Nanobody variants against a Bizionia dehydratase

The target is 3-hydroxymyristoyl/3-hydroxydecanoyl-(acyl carrier protein) dehydratase from Bizionia.

Target sequence: MIFGMTLNKMTEKSFTLPITNSAIIKELIPHREPVLLVDGLIHFEPQKAKASLTVLETNIFVENQKLSETGLLEHMAQTAALYTGYKFRSQNKPIKEGMIAAIKSASILNVPQINDTIISEVFITYEAEMLTQVSVTTSLNDTIIATATMSTVLNN

Starting nanobody, numbered sequentially along the chain: DVQLVESGGGLVQAGGSLRLSCAASGFTFSTVIMYWGRQAPGKGREWVSGINKKGDKTAYASSVKGRFTISRDNAKNTLYLQMNNLKPEDTALYYCARRRISPDGPSLKTYWGQGTQVTVSS

Folding the sequences together gives this model.
């Protein structure tokens, strides 16, 4: 029994953390270029995850050598999506598309410049079958630059 | 009211070309990143291309890079997608889109047009 479950999920694909392979990231969330704003899943545990983004000059969310506020919020939302995608995949559940994120509150103290790497940590504060509420904290060089509270809704 | 109206779809043979247009109204077009997405029969919606506010930075899905070109005319409030060397797998309903995100408001939302059908025969 356990043998079959292990073979069906973990041995078919390399989902060992950290995940920085873009092909594997794309299997966990529906986001793609040009809207993909996570490049790594660094850490995962129940109700928590960490994701990364290095800000490339070619990114369409870059304005005046900086990631725009809208790009930063999009990255934070995608960090939450990445948590859900990894959790579903690890449980042999299908990835659901069309997640809708609502931002209930946000505070942006700074935005990263090109070549900066930001780390976002998502914490699940409420979780029901179709609705998830999260807290996201984004840091640059271990200094918090943004926080947000978000709700996500799964499409059926 | 935000309106996105796509046009220029049709039936074309493989290897052919089409140019899609999206007329935008109800918002300041030149201040918004714009996107094309598509939905093939029996599949989920996928992103195809995006373009920044000025039009000087673009990005493409790997499946269309080198064949499709996104552009915008901010004076005409119009987004374009030039599609060359079309393949049967490009058959889909094509949507233009904008995303609204507000740190002062409760929503992260994608606004989609009605779509224009592109059908590529072999």

All structures, and all judgments of whether an edit strengthens, weakens or preserves binding, are computed rather than measured.

Applied to the starting design, G50V is predicted to disfavor binding strongly. Gly50, in the binder's CDR2 loop, lies just within reach of the target's Pro34 and Ile60, and with valine there the binder cannot be placed reliably. Glycine has no side chain, so a likely explanation is that this close approach leaves no room for a branched one. The edit is dropped.

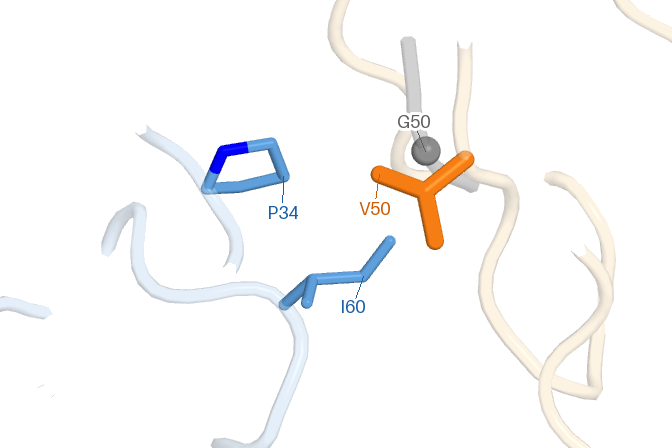
G50V beside target Pro34 and Ile60, with the old side chain in gray, the new one in orange and target residues in blue. These views use one predicted model apiece and draw its polar contacts as dashes; the text goes by what most predictions agree on, which may be fewer bonds.

The binder with D56G is predicted to underperform the starting design, which remains the best design so far. Neither residue at this CDR2 position makes a lasting target contact, but the binder's nearby Asn52 loses its packing against target Ile60. Aspartate may help hold the loop in a shape that flexible glycine relaxes.

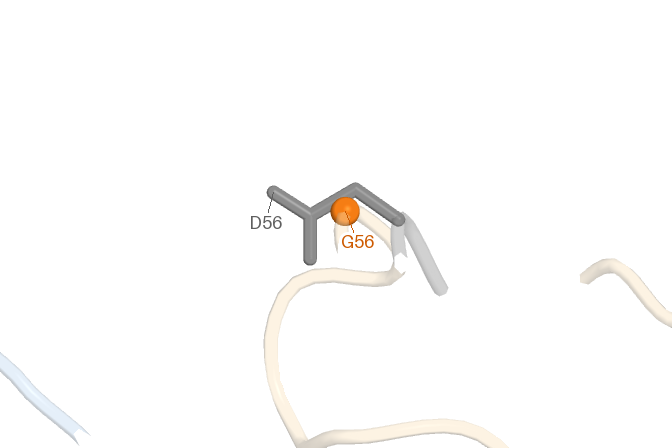
D56G, with no target residue close enough to be drawn.

Against the best design so far, R99K is computed to be far worse. Arg99, in the binder's CDR3, forms a salt bridge with Glu74 on a target helix, whereas the lysine variant finds no convincing binding position. Since the charge is preserved, arginine's reach and its broad, hydrogen-bonding guanidinium group probably matter. Arginine stays.

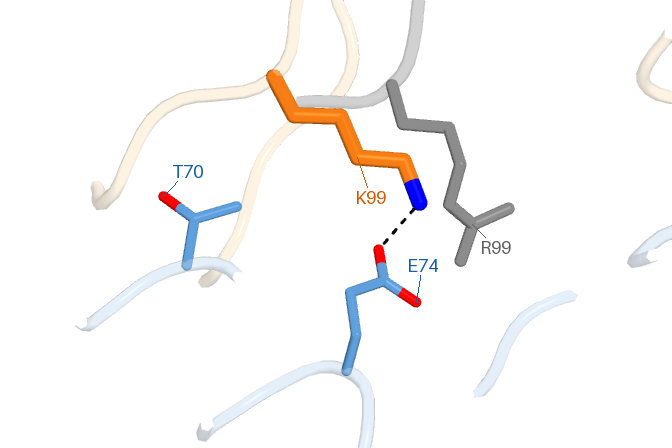
R99K with target Thr70 and Glu74.

Introducing K53S strongly disfavors predicted binding. The binder's Lys53, in CDR2, rests against the target's loop residue Glu63 and forms a salt bridge with it. Serine is short and uncharged, which may explain why no dependable complex emerges. The edit is set aside.

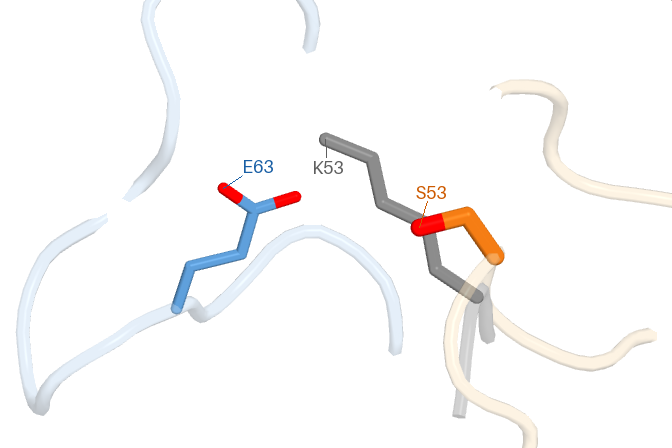
K53S with target Glu63.

The variant N52S+G105Q is expected to roughly match the best design so far. In the binder's CDR2, Ser52 meets target Ile60 as asparagine does. In CDR3, Gly105 has no persistent contact, and glutamine only grazes target Ile103. The interface changes little, and neither edit is carried forward.

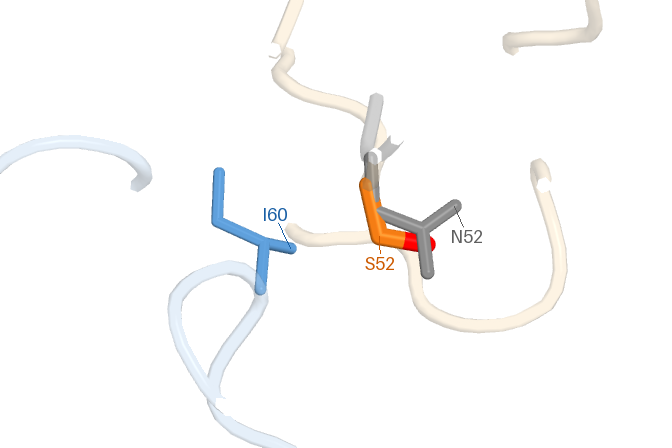
N52S with target Ile60.

Compared with the best design so far, K57W+P103M is predicted to be far worse. The binder's Lys57, in CDR2, hydrogen-bonds to the backbone of target Glu57 and lies against Ile60, while its CDR3 residue Pro103 brushes target Leu73 and Ala106. The variant has no trustworthy placement and is dropped. Losing the lysine contacts is a plausible cause, but this pair cannot separate the two edits.

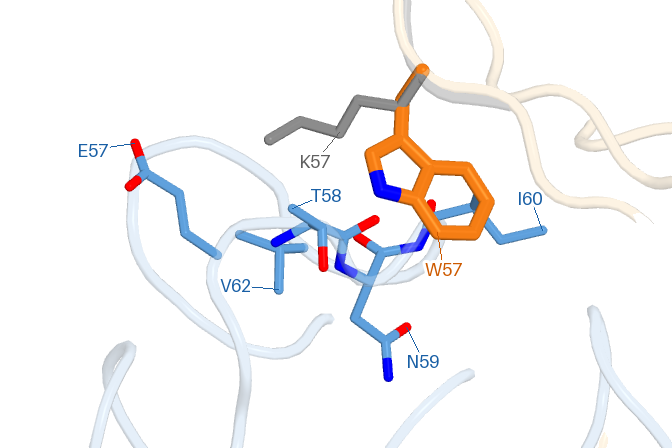
K57W, with the variant laid onto the earlier design's pose, near target Glu57, Ile60 and Val62.

Applied to the best design so far, G105Y is roughly neutral for predicted binding. Neither glycine nor tyrosine holds a contact with the target, suggesting that this CDR3 position has room for bulk but offers little in return. Glycine stays.

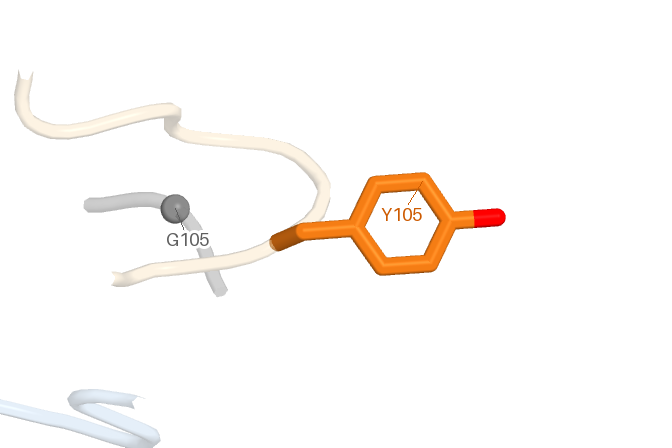
G105Y, with the old binder laid onto the new pose and no target residue close enough to be drawn.

The binder with L108M is predicted to outbind the best design so far and takes its place. Leu108, in CDR3, touches target Ala101 and shares a backbone hydrogen bond with it. Methionine instead settles against the target's helix residue Ala77 and strand residue Ile100. Its flexible, unbranched side chain may fit the nonpolar surface between helix and strand better.

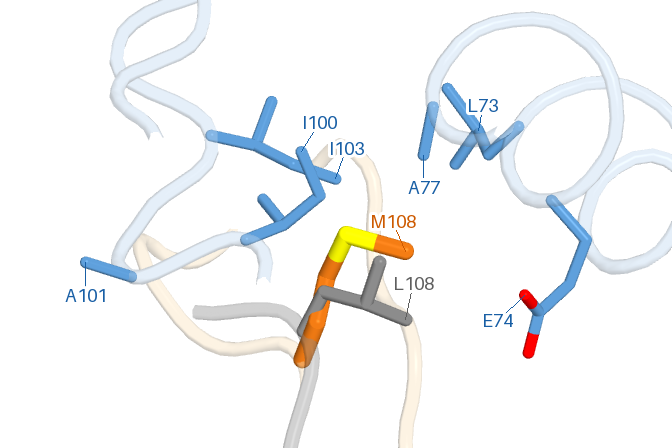
L108M among target residues including Ala77, Ile100 and Ala101.

Relative to the best design so far, now carrying Met108, N52V+K53R is computed to be far worse. The binder's Asn52 and Lys53 engage target Ile60 and Glu63, respectively, and the variant yields no reliable complex. Branched valine may crowd the loop, or arginine may fit poorly despite its charge. Neither edit can be singled out, and both are dropped.

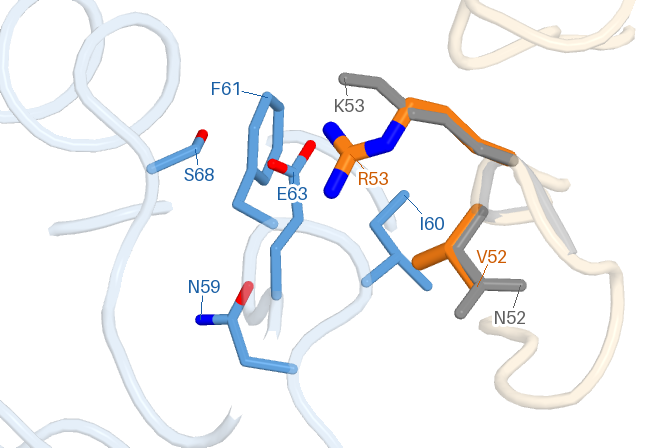
N52V+K53R, with the variant laid onto the earlier design's pose, near target Ile60, Phe61 and Glu63.

Adding P103V+P106G to the best design so far favors predicted binding. Binder position 103 trades contact with target Leu73 for contact with Ile108. The binder's Pro106 by now only skims target Ala101, and glycine restores the backbone hydrogen bond to target Ile103 seen in the starting design. Binder Arg99 also gains packing against target Glu74. Removing two rigid prolines may let CDR3 settle along the strand, though their separate contributions are unknown. Both edits are kept.

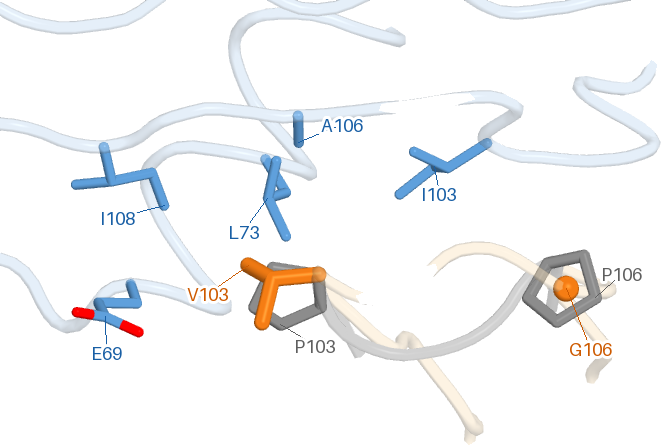
P103V+P106G among target residues including Leu73, Ile103 and Ile108.

With K57W as its only new edit, the binder is expected to fall far short of the best design so far. Its Lys57 bonds to the backbone of target Glu57 and now lies against both Ile60 and Val62, while tryptophan again leaves no credible placement. This edit therefore does harm without P103M, probably because a bulky ring cannot mimic a slender chain with a hydrogen-bonding tip. Lysine stays.

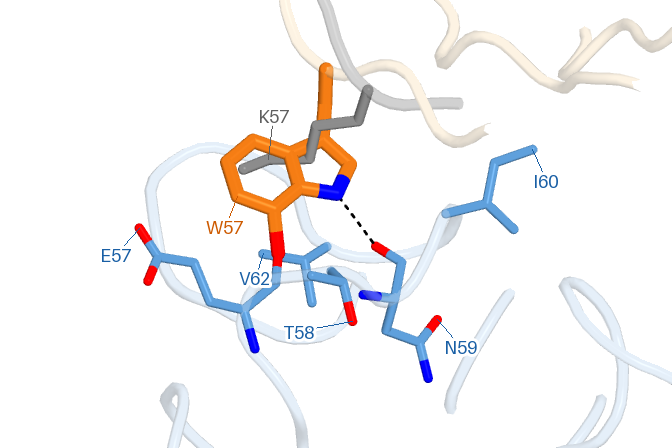
K57W near target residues including Glu57, Ile60 and Val62.

Set against the best design so far, I101V is predicted to be better and is carried forward. At this CDR3 position, isoleucine and valine both contact Thr70, Leu73 and Glu74 on the target helix. Valine is one carbon smaller, but the contacts do not explain the gain.

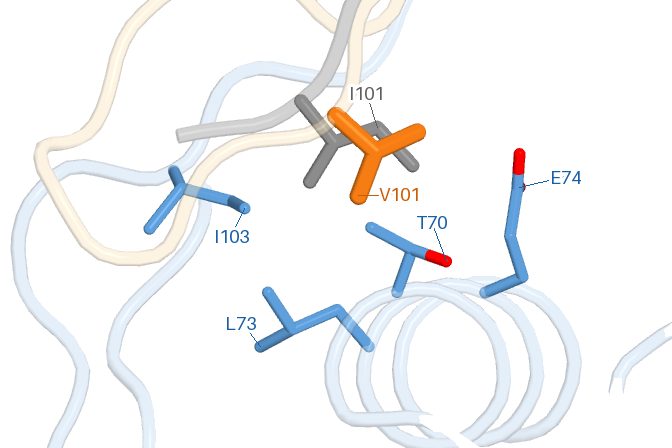
I101V with target Thr70, Leu73, Glu74 and Ile103.

Applied to the best design so far, N52D strongly disfavors modelled binding. Binder position 52 touches target Ile60 either way, so lost contact is no explanation. Since neutral serine is tolerated alongside G105Q, the cost may lie in placing a negative charge against a nonpolar side chain on an already acidic loop. Asparagine stays.

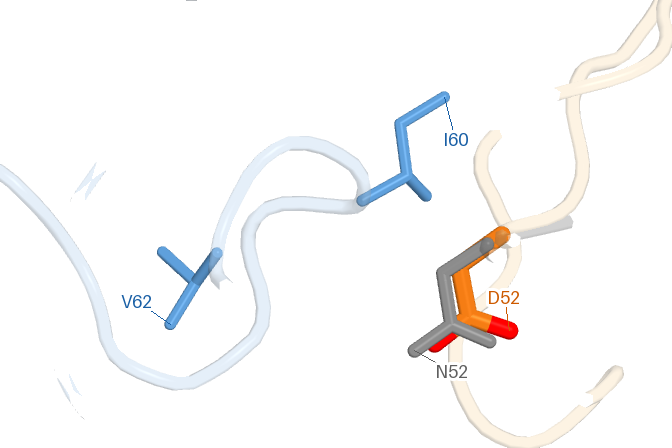
N52D with target Ile60 and Val62.

The variant S102V+M108F is predicted to underperform the best design so far by a wide margin. Binder position 102 makes only glancing contact before and after. At this stage the binder's Met108 contacts target Glu74, Ala77, Ala101 and Ile103, with a backbone hydrogen bond to Ala101. Phenylalanine picks up target Leu73 and Ile100 but gives up Ala101.

Elsewhere, the binder's Val103 shifts from target Ile108 to Ile103, and its Asp104 and Gly105 gain backbone hydrogen bonds to that same Ile103, while its Val101 loses target Thr70 and Glu74. CDR3 appears to rearrange, with the new contacts failing to compensate for the old. Neither edit can be blamed alone, and neither is kept.

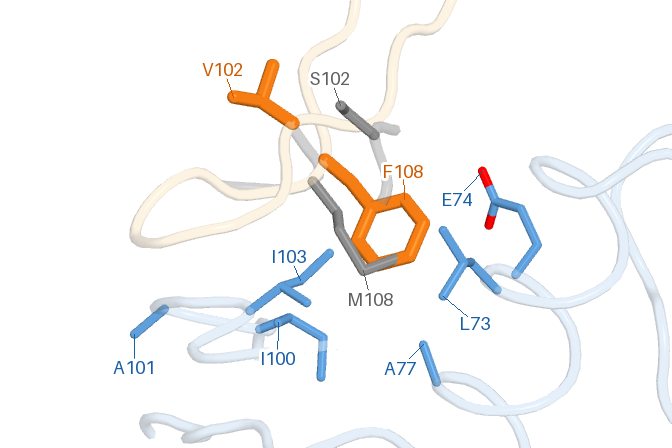
S102V+M108F among target residues including Leu73, Ala77, Ala101 and Ile103.

Compared with the best design so far, K53V+S102Y is computed to be far worse. The binder's Val53 scarcely reaches target Glu63 and cannot form the salt bridge, while its Tyr102 only brushes target Ile103. Binder Lys57 also loses target Val62, and binder Val103 loses target Ile108. The missing salt bridge is a likely cause, consistent with K53S, though tyrosine may contribute. Both edits are dropped.

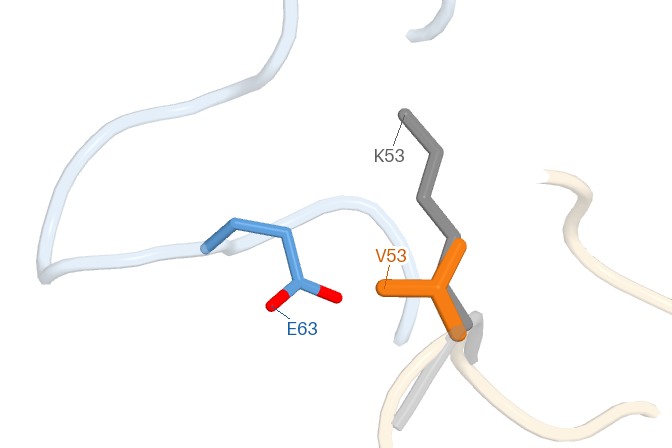
K53V with target Glu63.

The best design overall carries I101V+P103V+P106G+L108M. It is predicted to bind far better than the starting design, with a confidently modelled interface.

Final sequence: DVQLVESGGGLVQAGGSLRLSCAASGFTFSTVIMYWGRQAPGKGREWVSGINKKGDKTAYASSVKGRFTISRDNAKNTLYLQMNNLKPEDTALYYCARRRVSVDGGSMKTYWGQGTQVTVSS

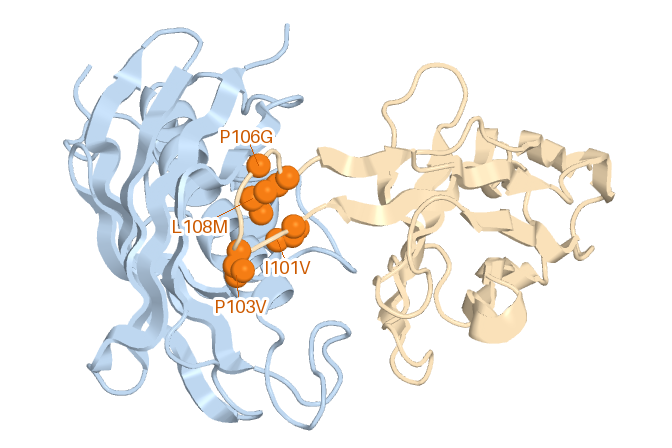
The final complex, with the target in pale blue, the binder in pale orange and the side chains that differ from the start as orange spheres.

Against this target, the predictions favor a binder that keeps three positively charged anchors: Lys53 for target Glu63, Arg99 for target Glu74, and Lys57 for the backbone of target Glu57. Nonpolar packing surrounds them, with binder Ile33 on target Ile60 and Phe61, binder Tyr35 and Trp47 on target Pro34 and Val35, and binder Ala59 on target Pro34, although no variant tests these. In CDR2 the predictions also favor glycine at 50, a small neutral polar residue at 52, and aspartate over glycine at 56.

In CDR3 they favor modest nonpolar side chains and backbone pairing: binder Val101 on the target helix, binder Val103 against target Glu69 and Ile108, binder Gly106 bonded to target Ile103, and binder Met108 between helix and strand. They argue against valine at binder position 50, negative charge at 52, loss of lysine at 53, tryptophan at 57, lysine at 99, and valine at 102 combined with phenylalanine at 108. Larger side chains at 105 bring no predicted benefit.